# Side-chain replacements in a minibinder against streptococcal ATP synthase subunit delta

The starting design was a 69-residue helical minibinder with no reliably predicted position on its target, ATP synthase subunit delta from Streptococcus. All structures and effects described here were computed, and none was confirmed by experiment.

Target sequence: MDKKTQAVTEIYAKSLVEVALERDSVPIIYDEVRAILSVLDDQQVQDFLASKAIDLSAKSEVVRLFQESCSNYMKQFLEIILQNERQQLLYLIMKEVLKELSLKTHIFDIEVTTAVALSDDQKERLTALVEKKFALTKRNLIEKIDDEIIGGFIIKANNKVIDTSIRSQLQELKMNLK

Starting design: SLEDMSLEERMLFKVDMMLVKYYAKKNGNEEDLEEELEEIRERYRVLSDEEMEEYRKKYAKYFGIDLDQ

This is the structural model for those sequences.
Amino acid sequence: MDKKTQAVTEIYAKSLVEVALERDSVPIIYDEVRAILSVLDDQQVQDFLASKAIDLSAKSEVVRLFQESCSNYMKQFLEIILQNERQQLLYLIMKEVLKELSLKTHIFDIEVTTAVALSDDQKERLTALVEKKFALTKRNLIEKIDDEIIGGFIIKANNKVIDTSIRSQLQELKMNLK
Amino acid sequence: SLEDMSLEERMLFKVDMMLVKYYAKKNGNEEDLEEELEEIRERYRVLSDEEMEEYRKKYAKYFGIDLDQ
Repeated sequence: MDKKTQAVTEIYAKSLVEVALERDSVPIIYDEVRAILSVLDDQQVQDFLASKAIDLSAKSEVVRLFQESCSNYMKQFLEIILQNERQQLLYLIMKEVLKELSLKTHIFDIEVTTAVALSDDQKERLTALVEKKFALTKRNLIEKIDDEIIGGFIIKANNKVIDTSIRSQLQELKMNLK
Repeated sequence: SLEDMSLEERMLFKVDMMLVKYYAKKNGNEEDLEEELEEIRERYRVLSDEEMEEYRKKYAKYFGIDLDQ
């Protein structure tokens, strides 16, 4: 990403982050940003918005579909994106907003990988442990099942990893043998 | 229905519907458009306007209610 694109992305992202903080709307804006990003993670949607062969009016229709499901603050923000013809940057802007909101609020997704599914009680206890240890608030708990870890768990949140898996412990033992 | 869907699912549904319509018109391949739209509605379990009207009429007839008010 070039310096010009990064600077524009940061300006738009900061404006939405500031609105979310000043209006006590962080949970709502966070959810809307994640929903928009889920749609934009589809390569066909990204290609549509980036294509020079697609009319600006058609790209604007995608953004207006997002507006229909969003809060008034997000509707207003997306209208500014449309007025300034920045539809091609929307993905980058939303990613930057998500990053800044998570950092400023300490609200993060927790990803847990286990060999077998966790019970609801185990999920609750794990969430409480991670929230305390990493000084964060859970947004979503994303569970993944991978029997190749053999046992234990792998937790990822805020670019940090806790890996207590038996697979990793065996690898550490192997690396420590002389 | 749309009301029962998560925010993500509602946005995905609306965008899928829009993209199929857009490319059908751009490529001149509108012959199968309604079938493709119905496949998307079934994927997200969204009833068409016609299906909702048939459901309303079936209930009205069964319970003797006039729905044309």

Each candidate carried one replacement in the binder and was compared with the current lead, initially the starting design.

## The middle and far end of helix 1

In silico, M11A lowered affinity for the target. The replacement cut a long, flexible hydrophobic side chain in helix 1 down to a methyl group. Neither version had a dependable placement, so the loss of useful nonpolar surface was only a possible explanation.

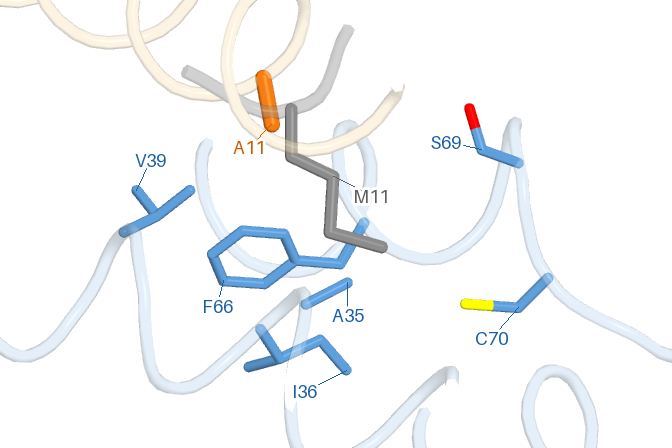
M11A, with the old side chain in gray, the new one in orange, and target residues including A35, I36 and F66 in blue. Throughout, dashed lines are the polar contacts of just the one model drawn; only those that persist from model to model count as bonds in the text.

The predicted outcome of M11F was a loss of binding. Phenylalanine kept the position hydrophobic, but the binder's placement remained uncertain. Together with the alanine result, this suggested that the shape or flexibility of methionine mattered as well as its nonpolar character, and M11 was retained.

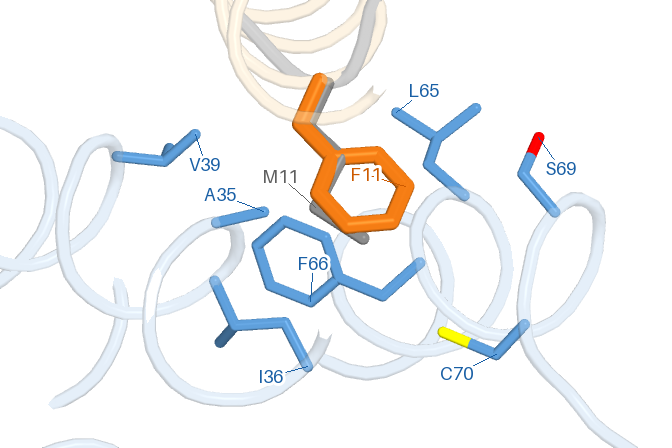
M11F among target residues including A35, I36, L65 and F66.

When it came to M18I, modelled binding got worse. Isoleucine is close to methionine in size, but it branches next to the backbone and has a shorter reach. Either property may have suited this part of helix 1 poorly, although there were no trustworthy contacts against which to check the idea.

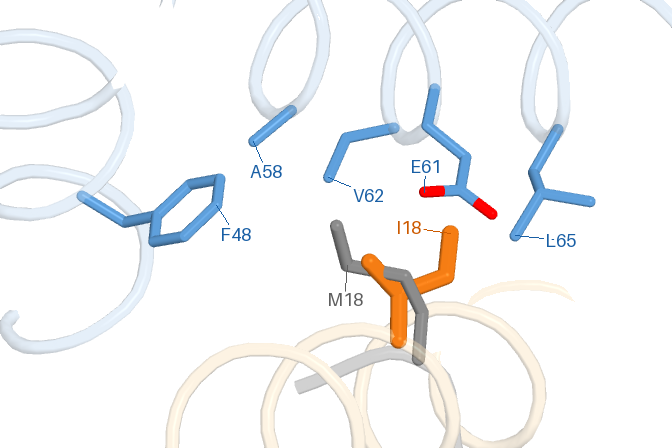
M18I with target residues F48, A58, E61, V62 and L65.

In the K26M mutant, predicted binding was roughly preserved. The replacement removed a positive charge at the far end of helix 1 while keeping a long side chain. The complex was still poorly defined, and the starting design remained the current lead.

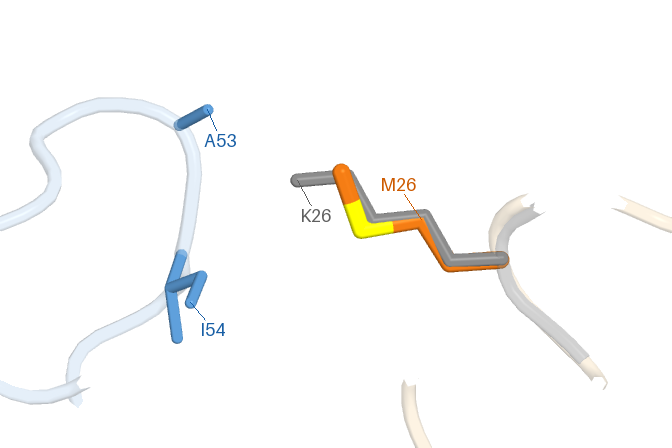
K26M beside target residues A53 and I54.

## The early turns of helix 1

Relative to the current lead, L7V was predicted to be neutral for binding. Valine offered a shorter hydrophobic side chain near the start of the helix. Because neither version sat convincingly on the target, the result said little about what this position would need in a formed interface.

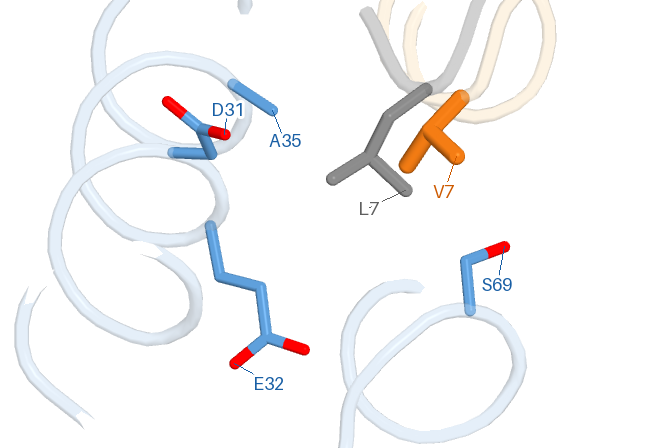
L7V with target residues D31, E32, A35 and S69.

As far as computed binding went, E8Y was neutral. Exchanging an acidic side chain for an aromatic one was a substantial chemical change, yet it left the binder's position unresolved. E8 stayed in place.

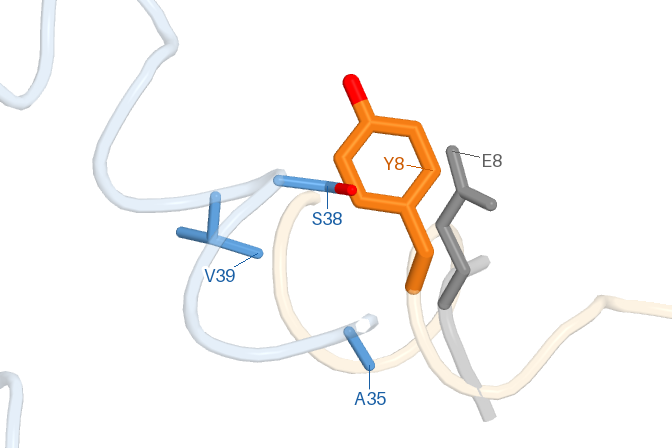
E8Y near target residues A35, S38 and V39.

In silico, L12V left affinity about the same. One branched hydrophobic residue gave way to a smaller one, and neither produced a well-defined complex. Shortening this side chain appeared to offer nothing, and the candidate was not carried forward.

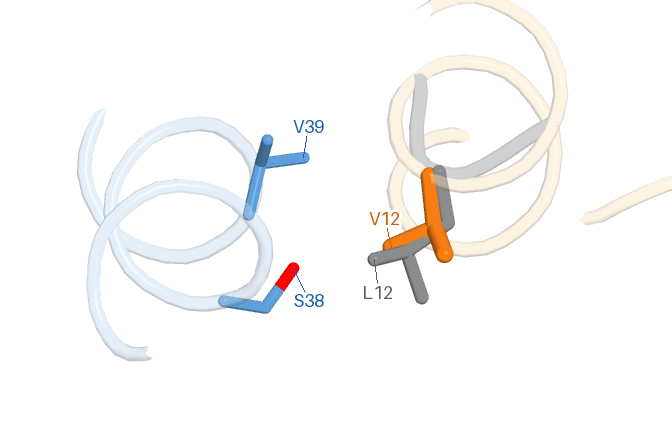
L12V beside target residues S38 and V39.

The predicted outcome of L12M was a large gain in binding. Where the leucine version had lacked a settled position, the binder now docked confidently, with M12 resting against target V39 and D42. Methionine is unbranched and reaches farther than leucine or valine, which may have let it cover V39 and extend to the loop residue D42 without crowding the target helix. This candidate became the current lead.

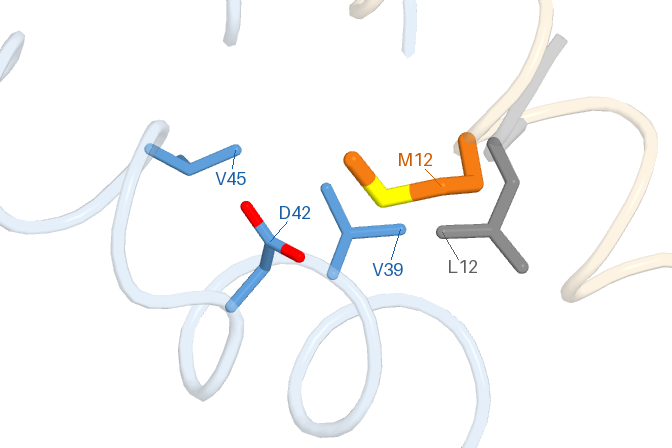
L12M with target residues V39, D42 and V45.

When it came to L7P, modelled binding got much worse. In the current lead, L7 lay against target E32, A35 and S69, whereas the proline version could no longer be placed reliably. Proline lacks the reach of leucine and constrains the backbone, so lost packing and a disturbed helix were both plausible causes.

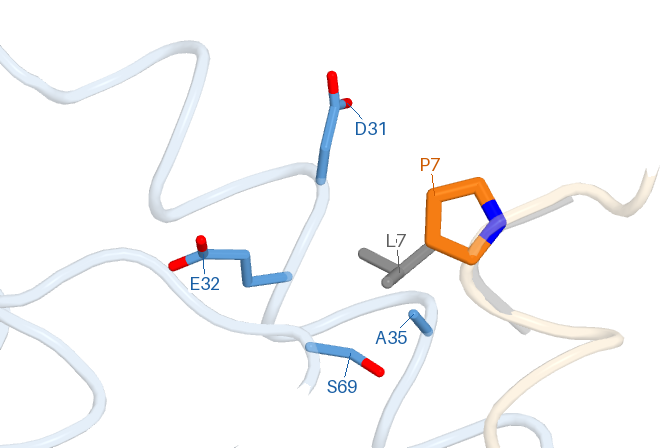
L7P with target residues D31, E32, A35 and S69.

In the L7A mutant, predicted binding was greatly diminished. The defined binding mode disappeared again, including the leucine's packing against target E32, A35 and S69. Since alanine is well suited to helices, the result pointed to a need for the side-chain bulk of L7.

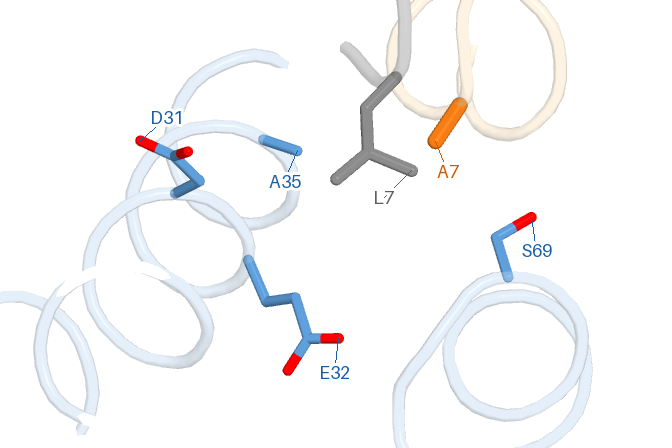
L7A near target residues D31, E32, A35 and S69.

Relative to the current lead, V15L was predicted to be strongly detrimental to binding. V15 had contacted target V39, and with leucine the arrangement of the two proteins became uncertain. Both residues are hydrophobic and differ by a single carbon, which suggested a closely fitted site with little room for a longer side chain.

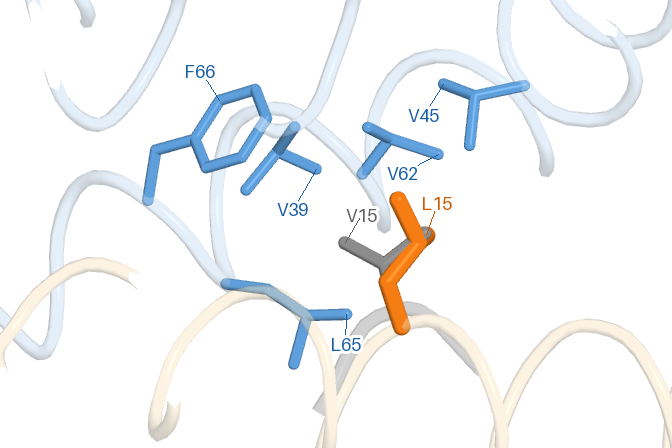
V15L among target residues V39, V45, V62, L65 and F66.

As far as computed binding went, L7W was highly detrimental. Leucine's fit against target E32, A35 and S69 gave way to an unresolved complex, possibly because the rigid indole was too large. Position 7 thus seemed to need a medium-sized aliphatic residue. Valine had been tolerated, but only before the binder had a defined placement to lose. The L12M design remained the current lead.

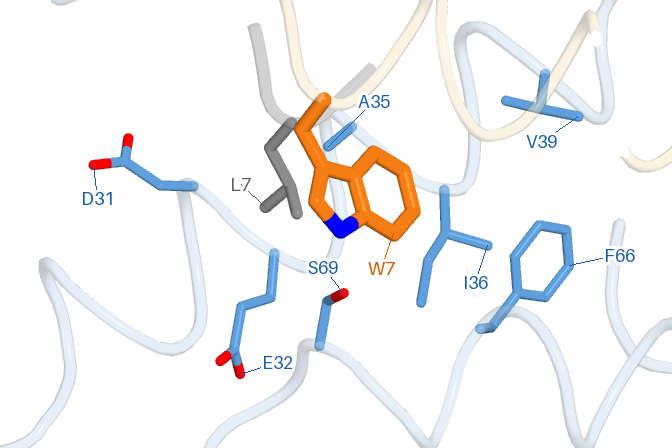
L7W among target residues including E32, A35, I36 and S69.

## Helix 3 and the central stretch of helix 1

In silico, Y62K raised affinity for the target. Neither the tyrosine nor the lysine at this helix 3 position made a persistent contact with the target, so direct contacts did not explain the gain. The added positive charge may have complemented acidic target residues such as E61 and E68 from a distance. Y62K joined L12M in the current lead.

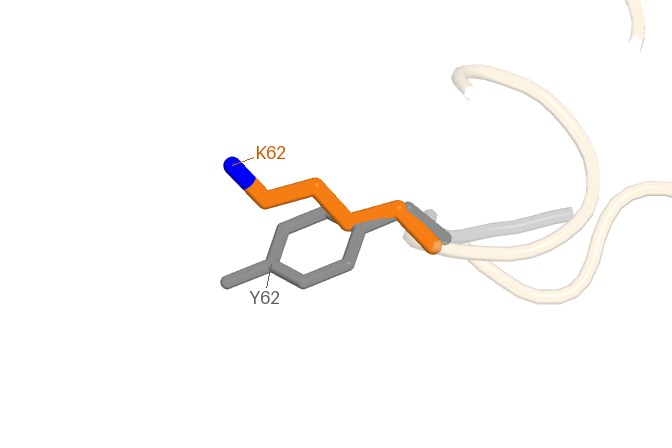
Y62K, with the old binder laid onto the new pose and no target residue close enough to be drawn.

The predicted outcome of M18Y was a gain in binding. M18 had packed against target F48, E61 and L65. Tyrosine kept those partners, added target V62 and formed a hydrogen bond to the backbone of target A58. Its ring probably filled this largely nonpolar patch more fully while carrying a hydroxyl within reach of the backbone. Isoleucine, tried on the starting design, could have offered neither that reach nor that polar tip. Y18 was carried forward.

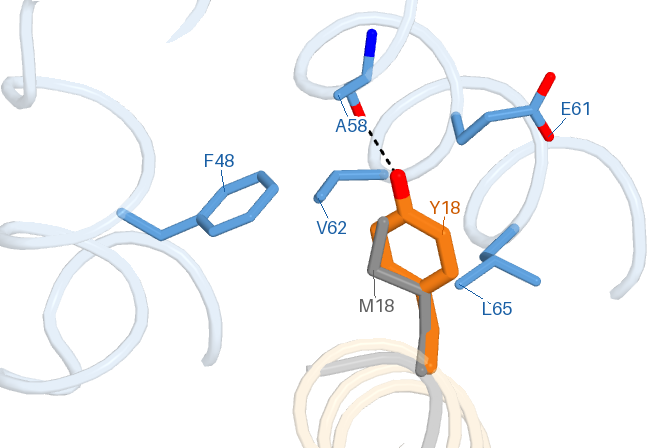
M18Y with target residues F48, A58, E61, V62 and L65.

When it came to M11W, modelled binding got worse. M11 had nestled against target A35, I36, F66 and S69. Tryptophan retained A35, I36 and F66, exchanged S69 for C70, and hydrogen-bonded to the backbone of target L65. Nearby, binder M12 gained target S38 but lost D42, and binder V15 gained target V45 and F66. The added contacts therefore did not translate into a better design, perhaps because the bulky ring shifted helix 1 from its preferred seating. As with alanine and phenylalanine, the result was consistent with a site suited to a long, pliable side chain, and M11 was kept.

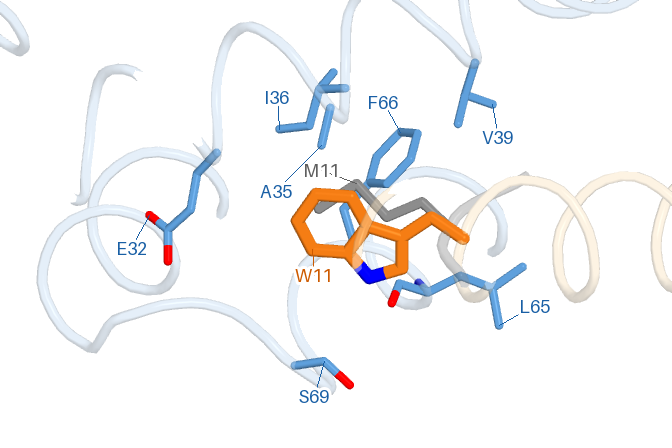
M11W among target residues including A35, I36, L65, F66 and S69.

In the K21F mutant, predicted binding was enhanced. Neither side chain at this helix 1 position engaged the target consistently, but binder K62 now formed a salt bridge with target E61. The benefit was therefore probably indirect: phenylalanine may have adjusted the packing within the binder and helped helix 3 present its lysine. The replacement was retained.

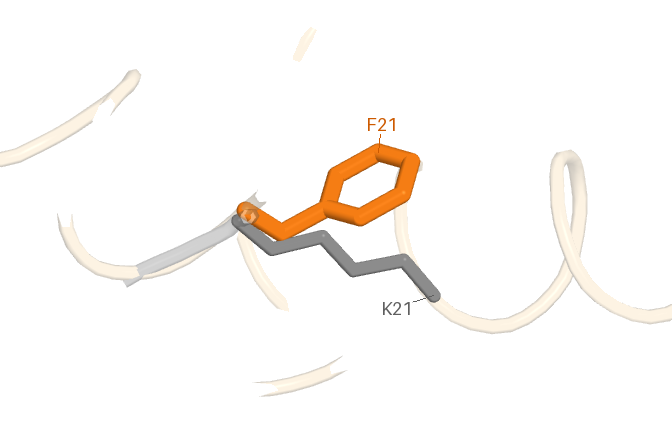
K21F, with no target residue close enough to be drawn.

## The interface as a whole

The best design combined L12M, M18Y, K21F and Y62K. It had a confidently modelled interface and was predicted to bind far better than the starting design.

Final design: SLEDMSLEERMMFKVDMYLVFYYAKKNGNEEDLEEELEEIRERYRVLSDEEMEEYRKKYAKKFGIDLDQ

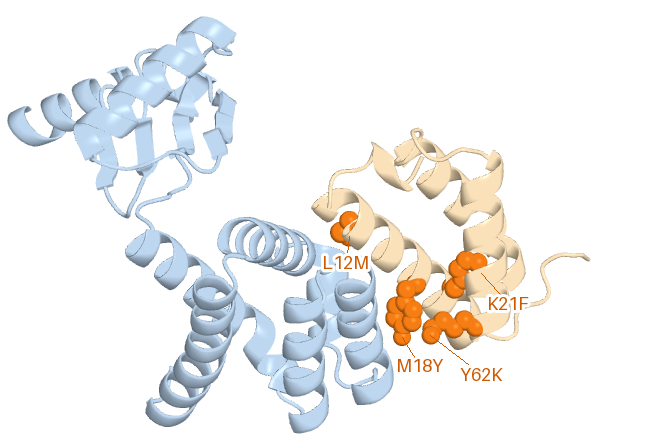
The final complex, with the target in pale blue, the binder in pale orange and the side chains that differ from the start as orange spheres.

The predictions favored a binder that laid helix 1 across a largely hydrophobic, helical surface of the target. Toward its start, that helix did best with a medium-sized aliphatic L7 against target E32, A35 and S69, a flexible M11 against target I36 and F66, and an unbranched M12 and compact V15 against target V39. Farther along, Y18 supplied an aromatic ring for the patch around target F48, V62 and L65, together with a hydrogen bond to the target backbone. Binder L19, Y22 and Y23 also gathered around target F48, although their requirements were not tested. Binder E8 touched target A35 and S38, and binder K26 hydrogen-bonded to the backbone of target A53, but both had been varied only in the poorly placed starting design.

The favored design also met the target's acidic residues with positive charge. Binder K14 and K58 paired with target E68, and binder K62 paired with target E61 once phenylalanine occupied binder position 21.

The predictions disfavored proline, alanine or tryptophan at binder position 7, alanine or bulky aromatics at 11, leucine at 15 and isoleucine at 18, while the branched residues tried at 12 fell well short of methionine. On this surface, matching the length and shape of each side chain to its site appeared to matter more than adding hydrophobic bulk or extra contacts.